Side-chain replacements in a minibinder against Cas2

The site on the CRISPR-associated protein Cas2 from Pseudomonadota posed a mixed chemical problem. Nonpolar side chains on its strands and helices lay beside charged and polar groups, so a binder had to cover the former without leaving the latter buried and unpaired. Binding was never measured, and all structures and outcomes here were computed.

Target sequence: MANNLIVSYDLHSPGQDYTKVTDAIKALGSWAKVHKSVWYVNSSYTASQAVEKVWATMDRNDSLFVVDATNNGAAWQNLSDEVSNHMKDQWFK

Starting binder: MSVEEEREMVKKLLEEAAKFLEENADKLSEETKEDFSDLIEFIAKILENSEKYSDFILNMLYAASFAKYALLLNRGLKEINS

Here is the predicted structure of the unmutated complex.
Amino acid sequence: MANNLIVSYDLHSPGQDYTKVTDAIKALGSWAKVHKSVWYVNSSYTASQAVEKVWATMDRNDSLFVVDATNNGAAWQNLSDEVSNHMKDQWFK
Amino acid sequence: MSVEEEREMVKKLLEEAAKFLEENADKLSEETKEDFSDLIEFIAKILENSEKYSDFILNMLYAASFAKYALLLNRGLKEINS
């Protein structure tokens, strides 16, 4: 029914108001902050859908990574090809 | 994937993160080194105390480990290559 998402980000724009990013994460569902820049959300969205929603509020220099712990899926935005391929090859098919 | 399979993957992730930090420390910013150290400690604590956590909690903590590592590796490689 719902997905257990871990949403994590790396923000690179000093002085940027990050409230819009965290508000978008909170809007995904029932949330808890797990750690610095790491959020748990029980959400009706898939990892890919969550990336779409959250990335819309982020800057092009930021990076976003979402894991669906329910099915061990992942989606991300703005990782290098090297890192993206590494994560797919080692941890996510 | 079972929690046991994820544990083995997270152990490999820990080893990889530690090696990356050790090999590249002189090329990384202080913030990035600190964040890698924090990630390594985070993972080590999870593995050390894994029997104390439910499968649900472990699954969440392992997922967080992968997410944080991906982001830090991306940042670290940019710093090394700049």
């Amino acid at each position: 029914m719902a997905n257990n998402l871990i949403v994590s980000y790396d923000l690179h724009s000093p002085g940027q108001d990050y409230t819009k990013v965290t508000d978008a994460i909170k809007a995904l569902g029932s949330w808890a902050k797990v750690h610095k820049s790491v959020w748990y959300v029980n959400s009706s969205y898939t990892a890919s859908q969550a990336v779409e929603k959250v990335w819309a509020t982020m800057d092009r220099n930021d990076s976003l990574f979402v894991v669906d712990a329910t099915n061990n899926g992942a989606a991300w935005q703005n990782l290098s090809d090297e890192v993206s391929n590494h994560m797919k090859d080692q941890w996510f098919k | 994937m079972s929690v046991e399979e994820e544990r083995e993957m997270v152990k490999k992730l820990l080893e990889e993160a530690a090696k990356f930090l050790e090999e590249n420390a002189d090329k990384l910013s202080e913030e990035t080194k600190e964040d890698f150290s924090d990630l390594i400690e985070f993972i080590a604590k999870i593995l050390e105390n894994s029997e104390k956590y439910s499968d649900f909690i472990l699954n969440m903590l392992y997922a967080a480990s992968f997410a944080k590592y991906a982001l830090l590796l991306n940042r670290g490689l940019k710093e090394i290559n700049s």

The 82-residue binder laid its third helix across the site, with its first helix beside target His86 and Trp91. Each mutant was made from the baseline, the best design up to that point, and compared with it. Replacements came in groups, so their individual effects could only be inferred.

The first mutant combined D35E and A67G. Binder Asp35 had grazed target Lys36, and Ala67 had packed against target Phe65. With these replacements, predicted affinity fell sharply. Glu35 made no lasting contact, Gly67 only brushed the target, and binder Met9 and Leu13 left target Trp91. Glycine probably cost both packing and helix stability.

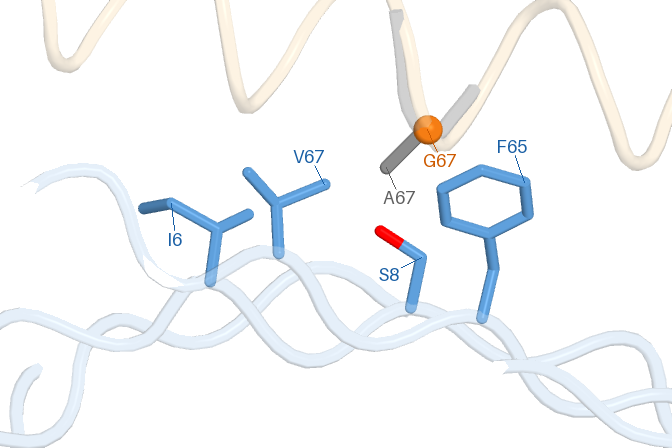
A67G near target Ser8 and Phe65, with the old side chain gray, the new one orange and target residues blue. Each close-up shows one of several predicted models, with close polar atoms joined by dashes; the discussion ignores those that don't recur across predictions.

F66Y and L73M altered third-helix residues that rested on target Trp91 and Phe92, and on Val83, respectively. In the model, the pair appeared to leave the binder much worse at binding. No reliable pose emerged. The added hydroxyl may have been poorly accommodated among the target's aromatic rings.

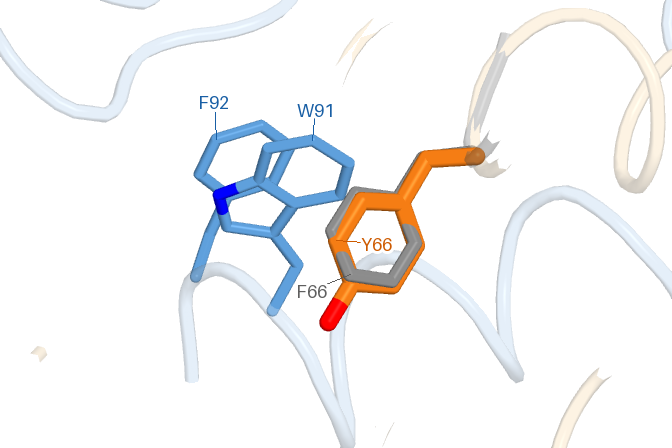
F66Y beside target Trp91 and Phe92.

L71F was paired with K78E. Binder Leu71 had nestled against target Ser8 to Asp10 and Ser63 to Phe65, whereas Lys78 had only skimmed target Asn78. Owing to these replacements, the modelled complex weakened greatly. The binder could not be placed with confidence, perhaps because a rigid ring did not fit the space leucine had filled.

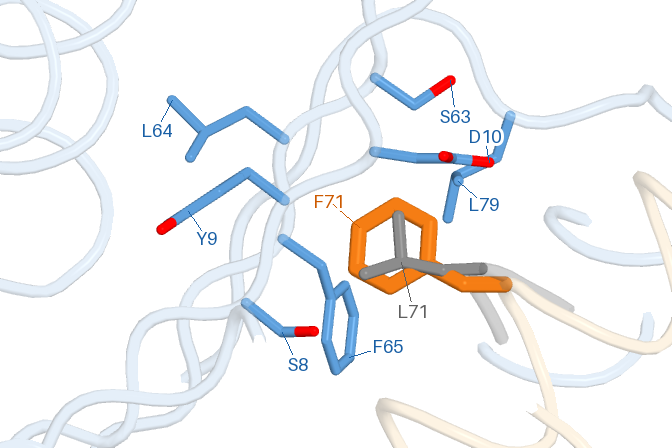
L71F among target Ser8, Asp10, Leu64 and Phe65.

E16K, F66Q and R75K changed the binder's hydrogen-bond partner for target His86, its ring on Trp91 and Phe92, and its salt bridge to Asp10. Affinity was expected to drop steeply. The pose was uncertain, and the charge reversal, lost ring or shorter cation could each have contributed.

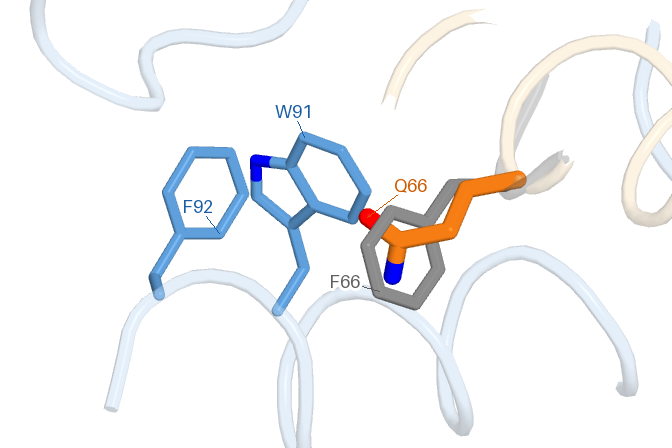
F66Q beside target Trp91 and Phe92.

L13I and K68R replaced binder residues lying against target Trp91 and His35, respectively. The model indicated better binding, and this mutant became the baseline. Ile13 had no steady contact, but Arg68 hydrogen-bonded to target His35 and packed on both it and Val38. The broad, hydrogen-donating guanidinium group was the likelier source of the gain.

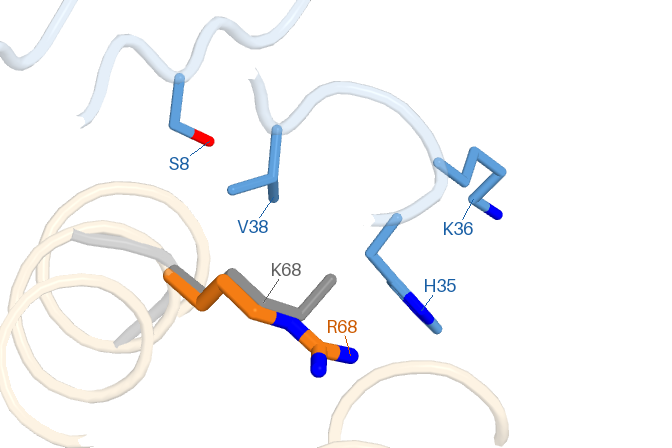
K68R near target His35 and Val38.

A64P and A67P affected the third helix where it grazed target Ile6 and Val38 and packed on Phe65. The predicted complex became far weaker. No dependable pose was found. Proline lacks a backbone amide hydrogen, so two in close succession probably disrupted the helix.

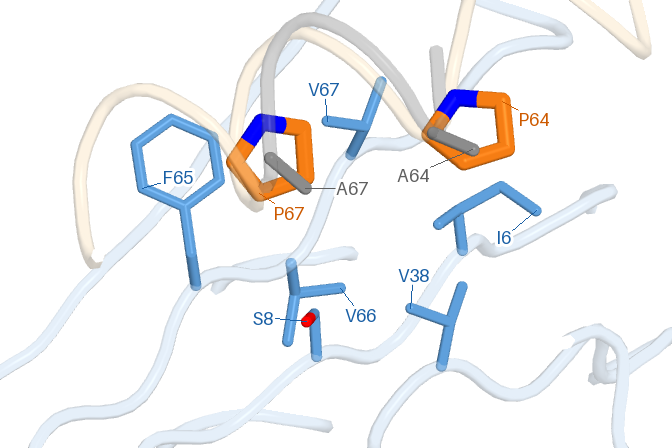
A64P and A67P, overlaid on the baseline pose, near target Ile6, Val38 and Phe65.

R75Y and L77H replaced the binder arginine paired with target Asp10 and the leucine resting on target Glu82. Computed affinity decreased markedly. The binder's placement was unresolved, but tyrosine could not have supplied the charge that complemented Asp10.

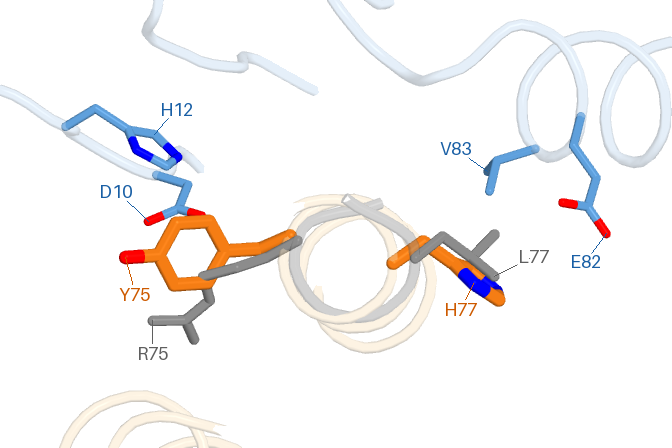
R75Y and L77H near target Asp10 and Glu82.

A67N, A70E and L73Y changed binder residues covering target Phe65, Met87 and Val83. In the model, this mutant bound far less well. It had no trustworthy pose. Larger polar groups, particularly a carboxylate, were probably costly to bury on this nonpolar patch.

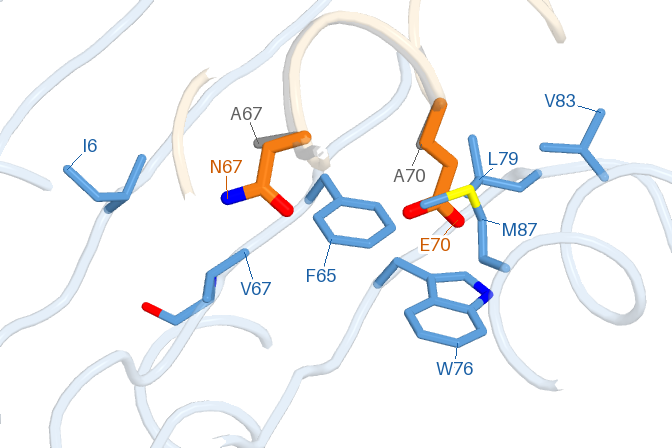
A67N and A70E, overlaid on the baseline pose, near target Phe65 and Met87.

M60E came with A64G. Binder Met60 had spanned target Asn4, Ile6, Tyr40 and Ala69, while Ala64 lightly touched target Ile6 and Val38. The modelled complex weakened substantially. No clear pose formed, plausibly because a charge displaced nonpolar packing while glycine loosened the helix.

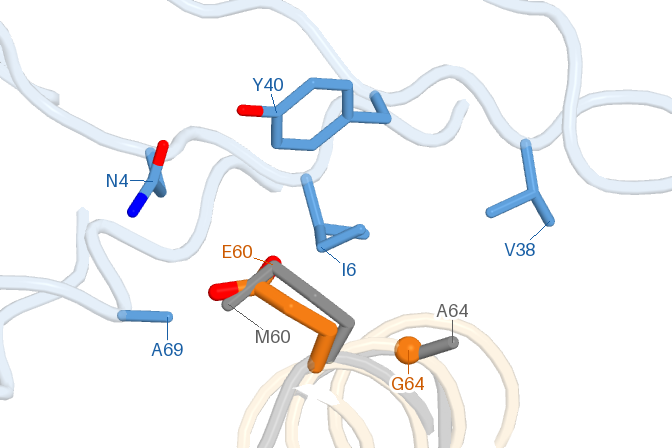
M60E and A64G, overlaid on the baseline pose, near target Ile6, Val38 and Tyr40.

R68K and N74D were tested together. Binder Arg68 had contacted target His35 and Val38, and Asn74 had packed on target Leu79 and Val83 while hydrogen-bonding to the Ser80 backbone. Predicted affinity declined sharply. Lys68 kept the packing but lost the hydrogen bond to His35, whereas Asp74 kept its contacts and added a hydrogen bond to Ser80. The lost bond or a partly buried acid may have outweighed that addition.

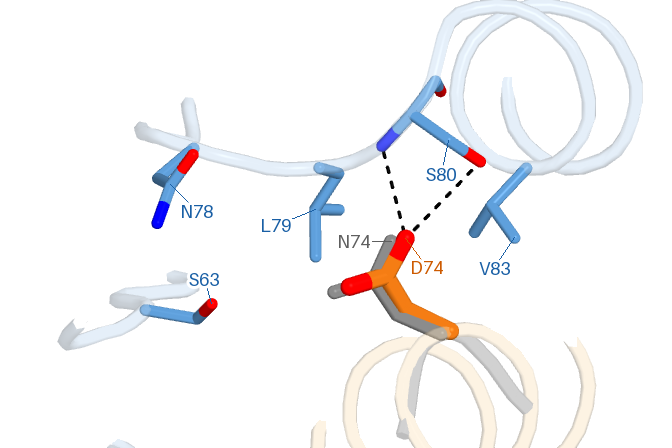
N74D near target Leu79, Ser80 and Val83.

A63G and L73F altered the binder's contacts with target Ile6 and Val67, and with Val83, respectively. The model suggested much poorer binding. Phe73 reached target His86 as well, but Gly63 scarcely met its partners, and binder Phe56, Met60 and Arg68 each lost an interaction. Removing the methyl group may have unseated the helix.

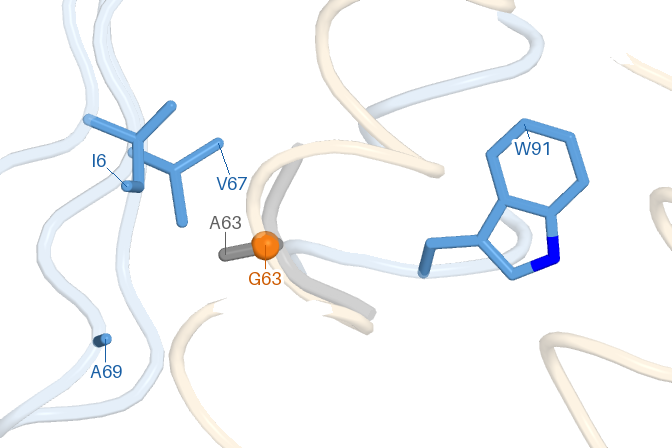
A63G near target Ile6 and Val67.

E31R, F56S and Y62H followed. Binder Glu31 and Tyr62 had lacked steady contacts, and Phe56 had lain on target Tyr40. The predicted complex strengthened, and all three were carried forward. Arg31, on the second helix, formed a salt bridge with target Asp10 and a hydrogen bond to the Leu11 backbone. His62 packed on target Trp91, Ser56 made no lasting contact, and binder Phe42 settled against target Val34 and His35. Exchanging an acid for a base near Asp10 plausibly helped, although other contacts were lost.

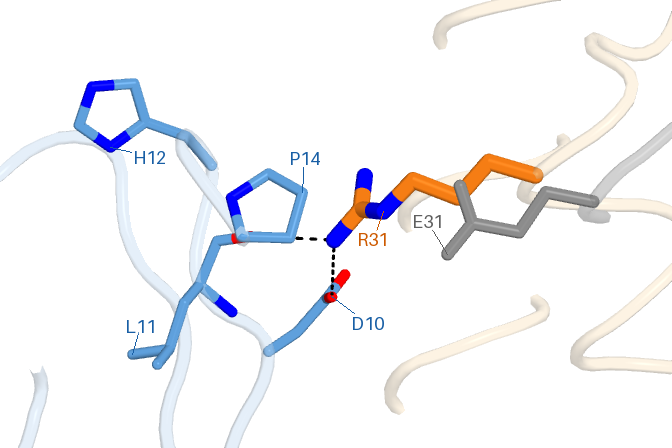
E31R near target Asp10 and Leu11.

Y69F, N74D and R75Q changed binder residues that met target Met87, the Leu79, Ser80 and Val83 cluster, and Asp10, respectively. Affinity was predicted to fall considerably. Phe69 lost contact, Asp74 again added a bond to target Ser80, and Gln75 lay against target His12 with no salt bridge. Losing a cation and adding an anion probably suited the surroundings of Asp10 poorly.

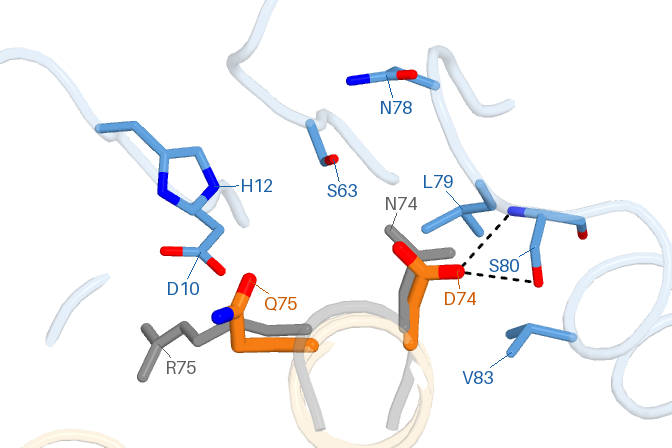
N74D and R75Q near target Asp10, His12 and Ser80.

R68T was combined with N74W. Binder Arg68 by then bonded to the backbone of target Tyr9 and packed on Val38, while Asn74 still sat by target Leu79, Ser80 and Val83. In the model, binding became much worse. The pose was unreliable. Threonine was probably too short to reach, and tryptophan too bulky.

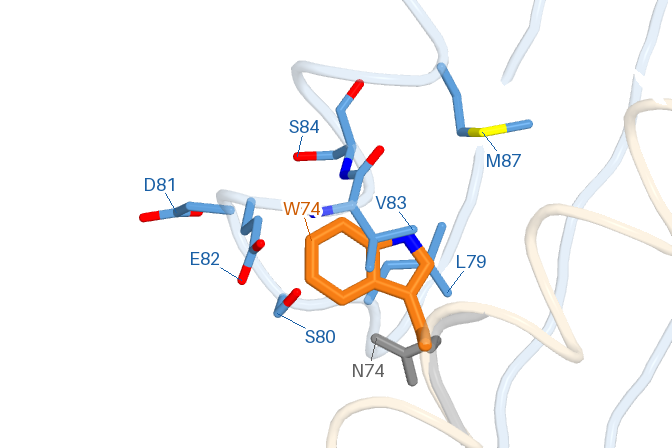
N74W, overlaid on the baseline pose, near target Leu79, Ser80 and Val83.

A64L and K78H replaced a binder alanine packed on target Ile6 and a lysine brushing target Asn78. The computed complex weakened greatly. Leu64 met target Val38 instead, His78 made no steady contact, and binder Phe42 and Ala63 lost packing. Despite some gains elsewhere, the larger leucine may have shifted the helices out of position.

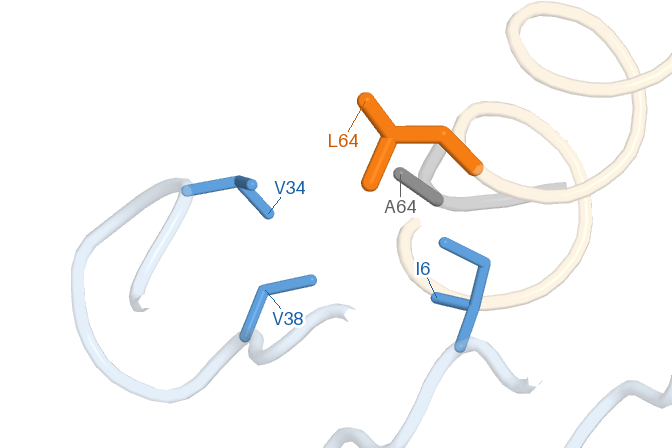
A64L near target Ile6 and Val38.

M60I and A70G were introduced where binder Met60 touched target Ile6 and Val34, and Ala70 touched target Phe65 and Met87. Predicted affinity increased, making this mutant the baseline. Ile60 packed on target Asn4, Ile6 and Tyr40, while Gly70 made only glancing contacts. The branched side chain may have fitted the strands better. The contacts did not explain any benefit from glycine.

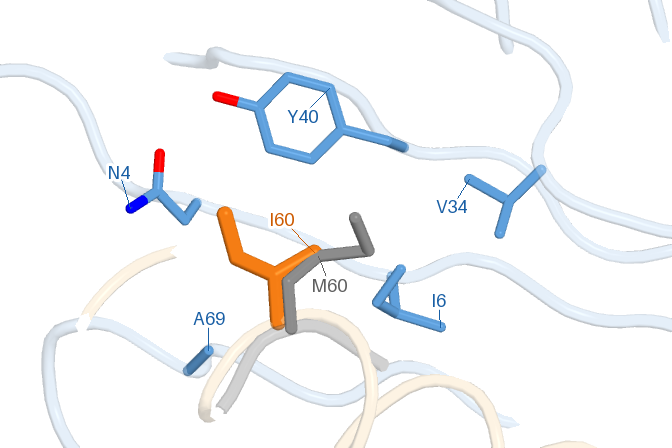
M60I near target Asn4, Ile6 and Tyr40.

R31A and R75W replaced both binder arginines paired with target Asp10; Arg31 had also contacted target Leu11 and Pro14. The modelled binder was far worse at binding. Ala31 lost contact, Trp75 lay on target His12, and binder Phe42 and Arg68 lost interactions. Removing both salt bridges was the likely cause.

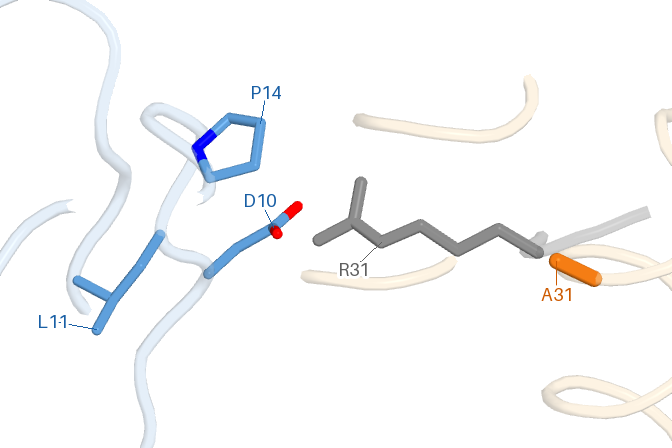
R31A near target Asp10, Leu11 and Pro14.

The best design overall carried L13I, E31R, F56S, M60I, Y62H, K68R and A70G. It was predicted to bind far better than the starting design, with a confidently modelled interface.

Final binder: MSVEEEREMVKKILEEAAKFLEENADKLSERTKEDFSDLIEFIAKILENSEKYSDSILNILHAASFARYGLLLNRGLKEINS

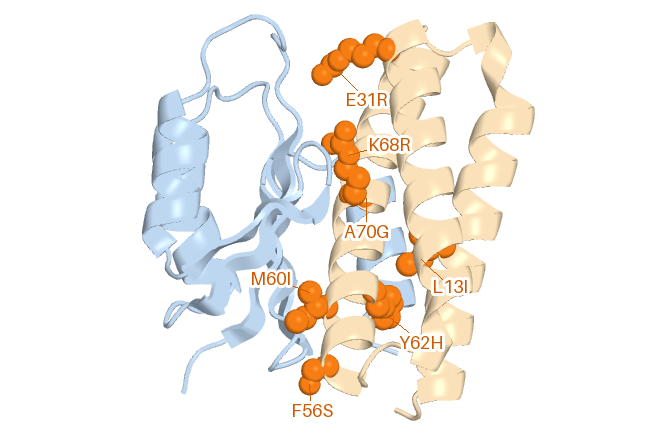
The final complex, with the target pale blue, the binder pale orange and side chains differing from the start as orange spheres.

The predictions favored a closely fitted, largely nonpolar third helix. Binder Ile60 covered target Ile6 and Tyr40, alanines at 63, 64 and 67 lay against target Ile6, Val67 and Phe65, and Leu71 filled the space by target Ser8 and Phe65. Binder Phe66 and His62 supplied rings against target Trp91, and Leu73 covered target Val83. Around this core, the model preferred arginines at binder positions 31 and 75 for target Asp10, arginine at 68 for hydrogen bonding, and neutral Asn74 beside target Ser80. Binder Glu16 hydrogen-bonded to target His86 and Gln90.

The predictions disfavored mutants that put proline in the third helix, acids at binder positions 60, 70 or 74, or extra bulk at 64, 67, 71 or 74, as well as those lacking Phe66 or Arg75. Glycine was accommodated at 70 but accompanied large predicted losses at 63, 64 and 67. Because no replacement was tested alone, these preferences remained inferences.